# Minibinder variants against PurS

The target was phosphoribosylformylglycinamidine synthase subunit PurS from Thermoprotei.

Target sequence: MIYKVEFLITNKEGIRDPEGETVKKFIVDKVTNKVEDVRAGKYIVVNVNVSNKEDAENIAKLLLEKTRLYNPVIHKVEVRVKETENCHN

Starting binder: SLEEQIENTIREFEEFIKNFRESEEADEAIAQFLTDAFTMTLNGEDIDDMLDSEAFFEHMLKNQEVVEEGMDLIMDLEVLLEEEAAQQ

Here is the predicted structure of the unmutated complex.
């Protein structure tokens, strides 16, 4: 089965977000002064071929632990694992 | 150690800039901007004026991934340097 593993990577609270700041200043603030904060991040999808959701979650943990997908010093990550609608034929 | 972590971050940034300058997406204005920002951070100077600049915005629009990767290393350096100062 194919599981969709979603990583939403953003800067931790207390760590400045330069992309968010420049988007706020040069895009958002030109339209309205009602927006208090802009946060920007990365959305990464990994489709994994495994037998069940638990195996997909274990692969997600492995990717976070063994790769430079994010920097745990400055980033936080939200992980979601979803079954895809793909059917085998 | 903290000193080793800072040295590793410097080496990683130097390799990142070298790879960028050798890539098909190379842009000397972006490379110099990121190098200047990293150097100022390393020297304990703030980079507020650089991040508030229209140049930073335009660099972000031109190559979001490269600028974000460079800024991530700069933010990492800032955290390490703040931690180093706190040990003293």
């Amino acid at each position: 089965m194919i599981y969709k593993v979603e990583f939403l990577i953003t800067n931790k609270e207390g760590i400045r977000d330069p992309e968010g700041e420049t988007v706020k200043k040069f895009i958002v603030d030109k339209v309205t002064n009602k927006v208090e904060d802009v946060r920007a991040g990365k959305y990464i999808v990994v489709n994994v071929n495994v037998s069940n959701k638990e195996d997909a979650e274990n692969i997600a943990k492995l990717l976070l632990e063994k790769t430079r997908l994010y920097n745990p010093v400055i980033h936080k990550v939200e992980v979601r694992v979803k079954e895809t609608e793909n059917c085998h034929n | 150690s903290l000193e080793e972590q800072i040295e590793n971050t410097i080496r990683e940034f130097e390799e990142f800039i070298k790879n960028f300058r050798e890539s098909e997406e190379a842009d000397e204005a972006i490379a110099q901007f990121l190098t200047d920002a990293f150097t100022m951070t390393l020297n304990g100077e703030d980079i507020d004026d650089m991040l508030d600049s229209e140049a930073f915005f335009e660099h972000m629009l031109k190559n979001q991934e490269v600028v974000e990767e460079g800024m991530d290393l700069i933010m990492d350096l800032e955290v390490l340097l703040e931690e180093e100062a706190a040990q003293q």

All structures and binding outcomes here were predicted by computation, and none was measured.

## Binder helices 4 and 5

Round 1 tried Met75His in binder helix 5, and computed binding went down sharply. Met75 had rested against the target's Arg16, Pro18 and Ile74, whereas the variant could not be placed reliably on the target. A rigid, polar ring was probably a poor substitute for a flexible, nonpolar chain on that surface.

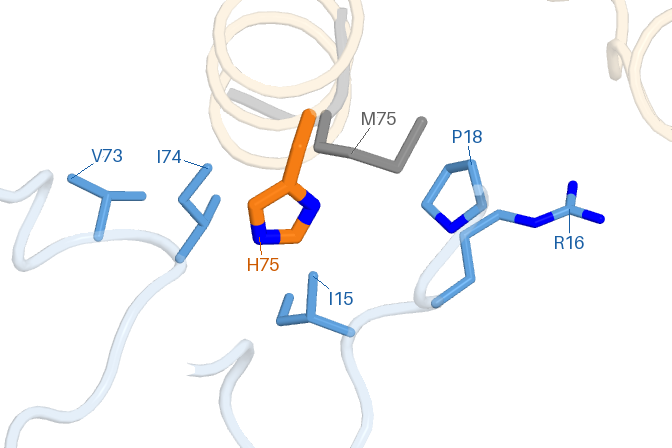
Met75His overlaid on the earlier design's pose near target Arg16, Pro18 and Ile74, with the old side chain gray, the new one orange and target residues blue. In every panel, a dashed line is a polar contact in that particular model; the text follows the consensus of the predictions, so the two can differ.

Round 2 combined Phe57Glu, Gln64Pro and Glu68Ser, and came out far behind in the prediction. Phe57, in helix 4, had covered target Thr22, Phe26 and Ile27, while Gln64 and Glu68 in helix 5 had met target Glu19. No dependable complex emerged. Putting a charge on a largely hydrophobic patch was a plausible cause, but this round could not separate the mutations.

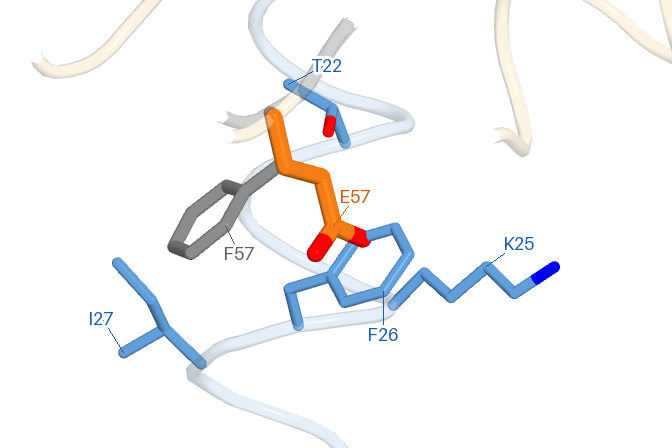
Phe57Glu overlaid on the earlier design's pose, beside target Thr22, Phe26 and Ile27.

Round 3 made Gln64Pro alone, and computed binding went up, making this variant the incumbent. Gln64 had hydrogen-bonded to target Glu19. Proline made no lasting contact, but binder Met60 gained one with target Thr22. Proline restricts the backbone and may have adjusted how helices 4 and 5 sat. Evidently the hydrogen bond was dispensable.

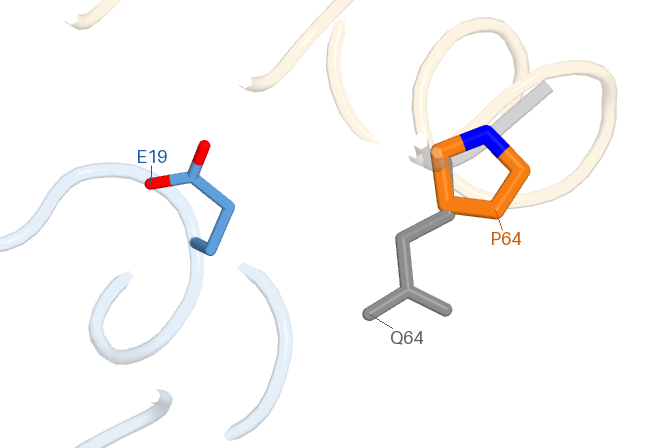
Gln64Pro beside target Glu19.

With Met71Arg in round 4, computed binding fell steeply. Met71 had lain against target Pro18 from helix 5, and the arginine variant found no convincing placement. A proline ring offers hydrocarbon surface and nothing to balance a charge, which likely suited methionine better.

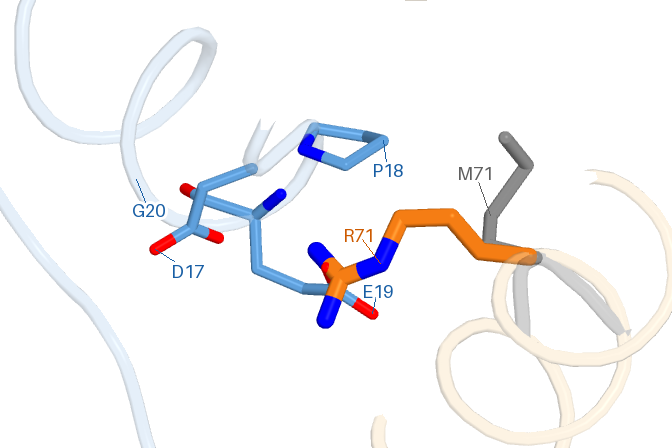
Met71Arg overlaid on the earlier design's pose, near target Asp17, Pro18 and Glu19.

## Contacts along the target's loops and strands

Asp72Met, in round 5, came out well behind the incumbent in the prediction. Asp72 in helix 5 had touched target Ile74 and hydrogen-bonded to target His75. With methionine, the binding arrangement became uncertain, suggesting that extra nonpolar surface could not replace a short polar partner for the histidine.

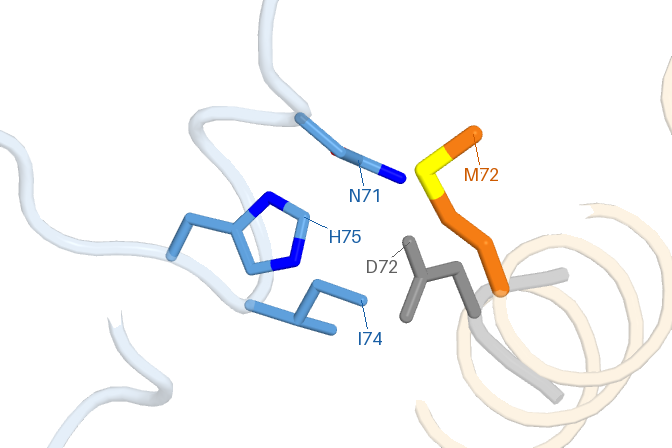
Asp72Met with target Asn71, Ile74 and His75.

Round 6 introduced Leu51Asn in helix 3, and computed binding dropped a long way. Leu51 had nestled against target Arg16 and Pro18, and the variant had no well-defined position on the target. Asparagine is close to leucine in size, but its polar amide probably could not reproduce that packing.

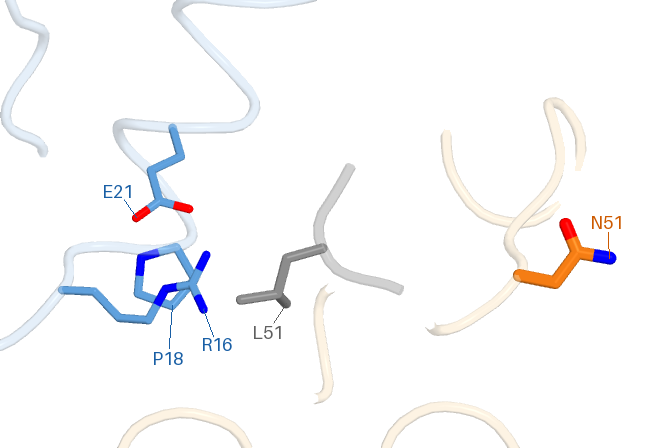
Leu51Asn overlaid on the earlier design's pose, near target Arg16, Pro18 and Glu21.

Round 7 put Glu12Trp into helix 1, leaving computed binding about level and the incumbent in place. A salt bridge to target Arg68 gave way to a glancing contact, while binder Glu68 gained packing against target Lys42. Either the bridge contributed little or the other changes offset its loss.

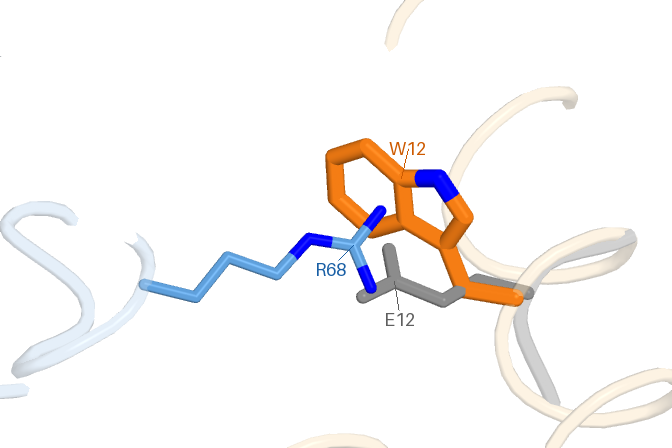
Glu12Trp beside target Arg68.

In round 8, Leu51Met finished far behind in the prediction. Where leucine had packed against target Arg16 and Pro18, methionine gave no trustworthy model of the complex. Together with the asparagine result, this suggested that the site needed leucine's branched shape as well as its hydrophobicity.

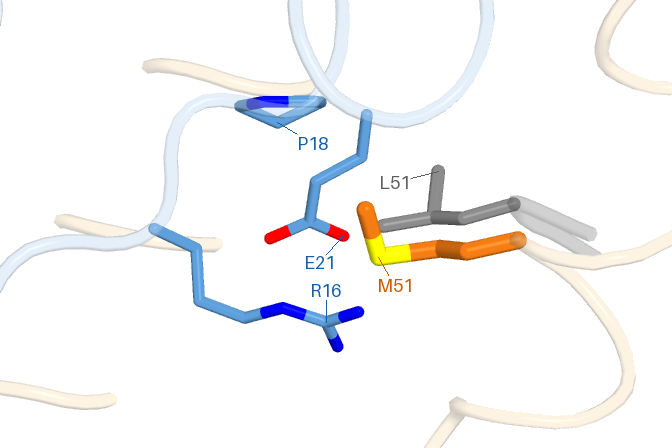
Leu51Met with target Arg16, Pro18 and Glu21.

Round 9 tested Glu68Tyr, and computed binding went down heavily. In the incumbent, Glu68 had touched target Glu19 and formed a salt bridge with target Lys42. Tyrosine lost the bridge but contacted both residues, along with target Gly41. The wider contact did not help, perhaps because a bulky ring fitted poorly between charged side chains.

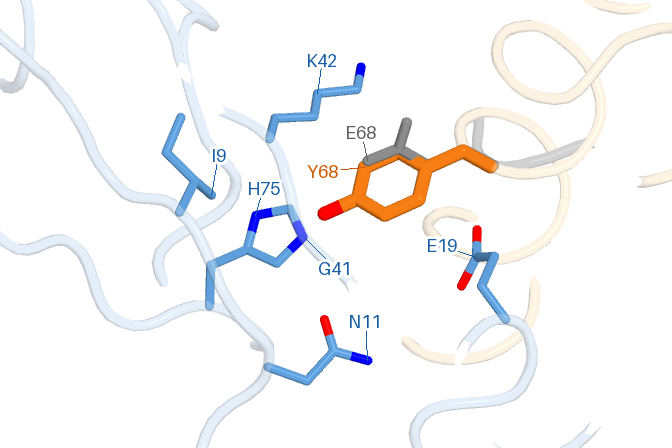
Glu68Tyr among target residues including Glu19, Gly41 and Lys42.

Asp76Leu came out ahead in the prediction in round 10, and joined Pro64 in the incumbent. Asp76 in helix 5 had hydrogen-bonded to target Asn71 and touched target Val73. Leucine gave up that bond and lay against target Val73 and Ile74, while binder Met75 lost its contact with that isoleucine. A nonpolar side chain seemed the better match for this hydrophobic stretch of loop.

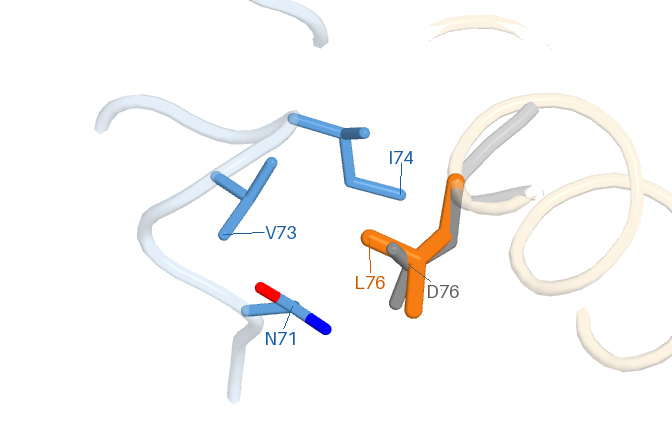
Asp76Leu with target Asn71, Val73 and Ile74.

Round 11 brought together Glu12Leu, Met71Gln and Asp72Asn, and computed binding declined sharply. The original residues had supplied, respectively, the salt bridge to target Arg68, packing against target Pro18 and the hydrogen bond to target His75. The variant could not be positioned with confidence. Earlier single mutations made positions 71 and 72 the likelier culprits, although none of these substitutions was tested alone.

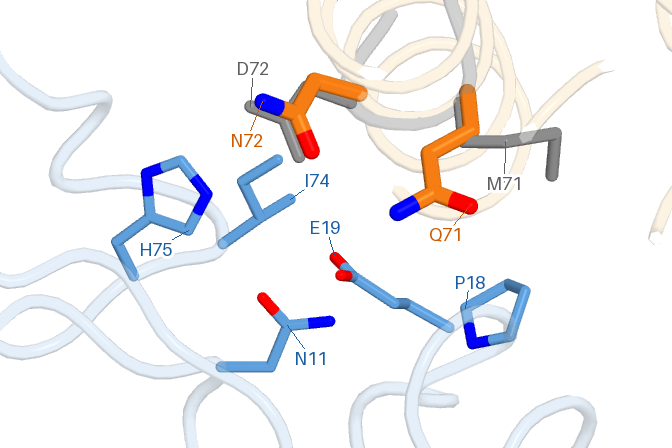
Asp72Asn and Met71Gln near target Pro18, Glu19, Ile74 and His75.

## The helix 4 patch and the length of helix 5

Round 12 made Phe57Ser, which landed far behind in the prediction. Phenylalanine had spanned target Thr22, Phe26 and Ile27, but serine reached only Phe26. Other packing changed too: binder Leu51, Glu54 and Phe56 lost their respective contacts with target Pro18, Phe26 and Thr22. Binder Met60 picked up target Pro18, and binder Asp52 gained a salt bridge to target Arg16 while nearing the like-charged target Glu21. The large ring probably helped seat this whole side of the binder.

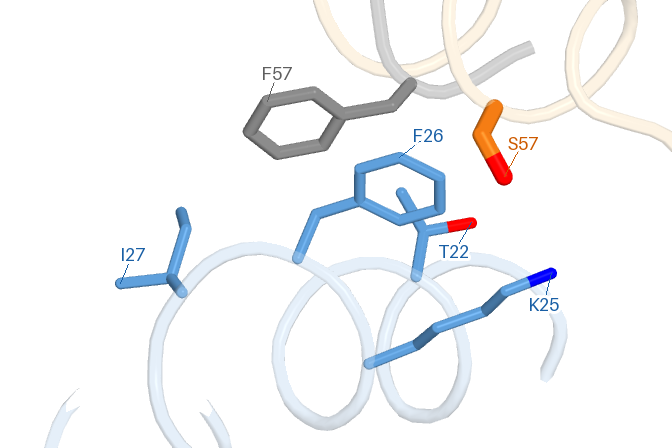
Phe57Ser with target Thr22, Lys25, Phe26 and Ile27.

After Met75Val in round 13, computed binding was essentially unchanged, so the incumbent kept methionine. Valine preserved the contacts with target Arg16 and Pro18. Nearby, binder Glu78 gained a salt bridge to target Arg16, and binder Val79 reached target Ile15. A smaller aliphatic side chain was apparently enough here.

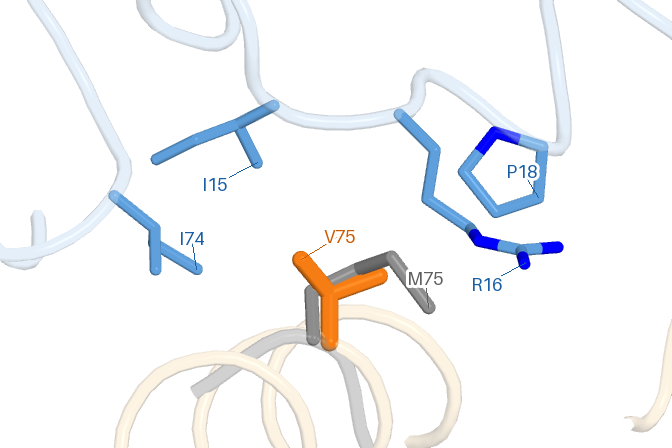
Met75Val with target Ile15, Arg16, Pro18 and Ile74.

Round 14 combined Glu58Asn, Glu68Ser and Leu76Ala, and computed binding rose, so all three were carried forward. Position 58 in helix 4 had no persistent target contact before or after. Ser68 hydrogen-bonded to target Glu19, and the salt bridge with target Lys42 passed from binder Glu68 to binder Asp72. Ala76 kept target Val73 but released target Ile74, which binder Met75 regained. Binder Leu80 also reached target Val73, while binder Glu12 lost its bridge to target Arg68. Smaller side chains may have let helix 5 settle more comfortably, but no single mutation could be credited.

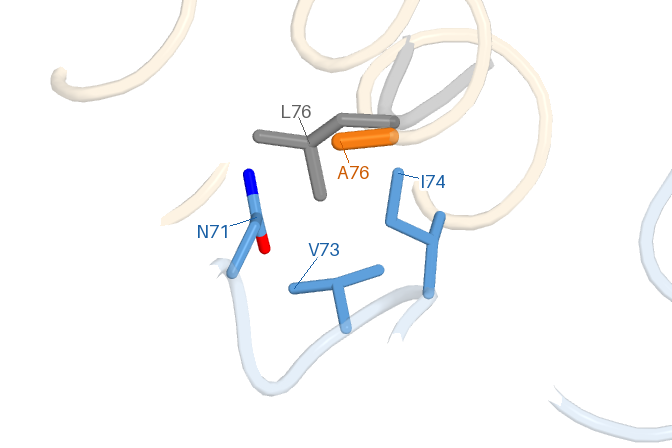
Leu76Ala with target Asn71, Val73 and Ile74.

Met60Tyr, Leu73His and Met75Phe, made together in round 15, came out a long way behind in the prediction. Tyr60 retained the contacts with target Glu19 and Thr22, His73 lost leucine's faint contact with target Asn71, and Phe75 added target Ile15 to methionine's partners. Elsewhere, binder Glu12 and Asp52 gained salt bridges, but Asp52 also approached target Glu21, and binder Ala76 parted from target Val73. The rings may have crowded the interface, though their individual effects remained unresolved.

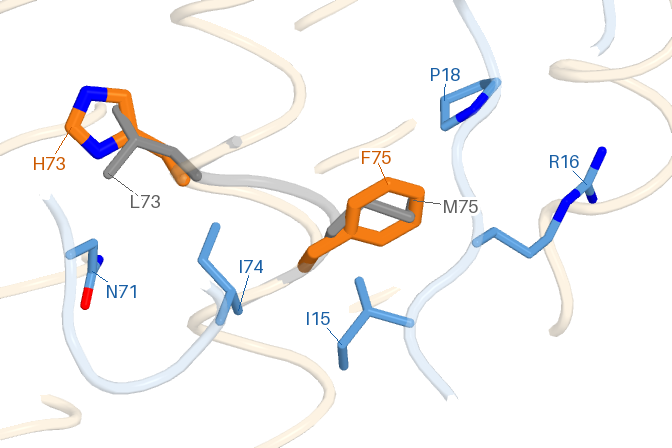
Met75Phe and Leu73His near target Ile15, Arg16, Pro18, Asn71 and Ile74.

Round 16 tried Pro64Ser, which roughly tied with the incumbent in the prediction and was not kept. Both residues only grazed target Glu19. Since serine did about as well, the gain in round 3 may have owed more to removing glutamine than to proline's rigidity.

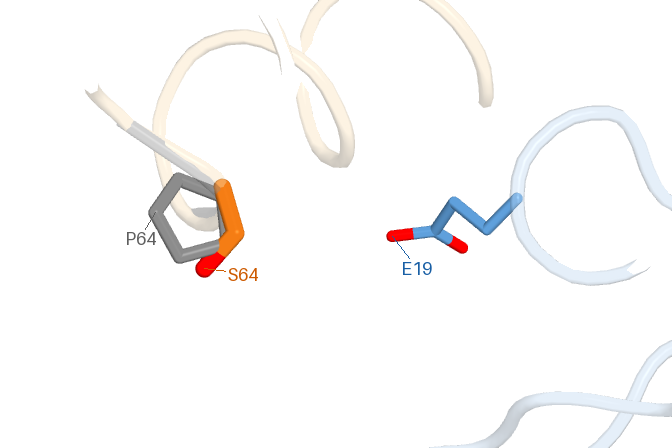
Pro64Ser beside target Glu19.

With Met75Arg in round 17, computed binding went down. Arginine kept target Ile74, reached target Ile15, hydrogen-bonded to target Asn11 and formed a salt bridge with target Glu19, but it left target Arg16 and Pro18. Binder Ala76 lost target Val73, and binder Asp52 and Asp72 each ended up near a target glutamate. The new polar bonds apparently did not repay the lost packing and added repulsion.

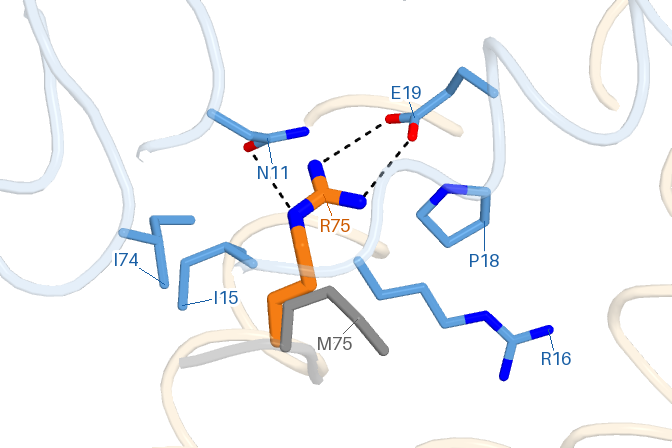
Met75Arg among target Asn11, Ile15, Arg16, Pro18, Glu19 and Ile74.

## The interface as a whole

The best design was the incumbent from round 14, which came out far ahead of the starting binder in the prediction. Its net mutations were Glu58Asn, Gln64Pro, Glu68Ser and Asp76Ala.

Final binder: SLEEQIENTIREFEEFIKNFRESEEADEAIAQFLTDAFTMTLNGEDIDDMLDSEAFFNHMLKNPEVVSEGMDLIMALEVLLEEEAAQQ

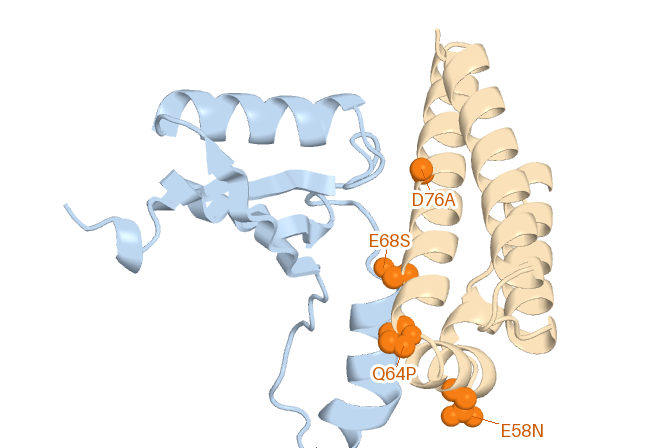
The final complex, with the target pale blue, the binder pale orange and side chains that differ from the start shown as orange spheres.

The predictions favored well-fitted nonpolar packing along the target from Arg16 to Ile27. On the binder, that meant a large hydrophobic ring at position 57 against target Thr22, Phe26 and Ile27, with Leu51, Met71 and an aliphatic residue at 75 gathered around target Pro18. Position 75 accepted methionine or valine, whereas position 51 did not tolerate even methionine. Binder Phe56 and Met60 also lined this surface, though neither was mutated alone.

Along binder helix 5, the predictions favored aspartate at 72, facing target His75 and Lys42, and a nonpolar residue at 76 against target Val73. Proline or serine served at 64, and serine suited 68, although the support for it came only from a combination. The salt bridge from binder position 12 appeared expendable.

The changes to avoid, by these predictions, were polar or charged replacements at binder positions 51, 57, 71 and 75, loss of Asp72, and a bulky ring at 68. Added contacts or salt bridges did not by themselves raise computed binding, particularly where existing nonpolar packing was lost.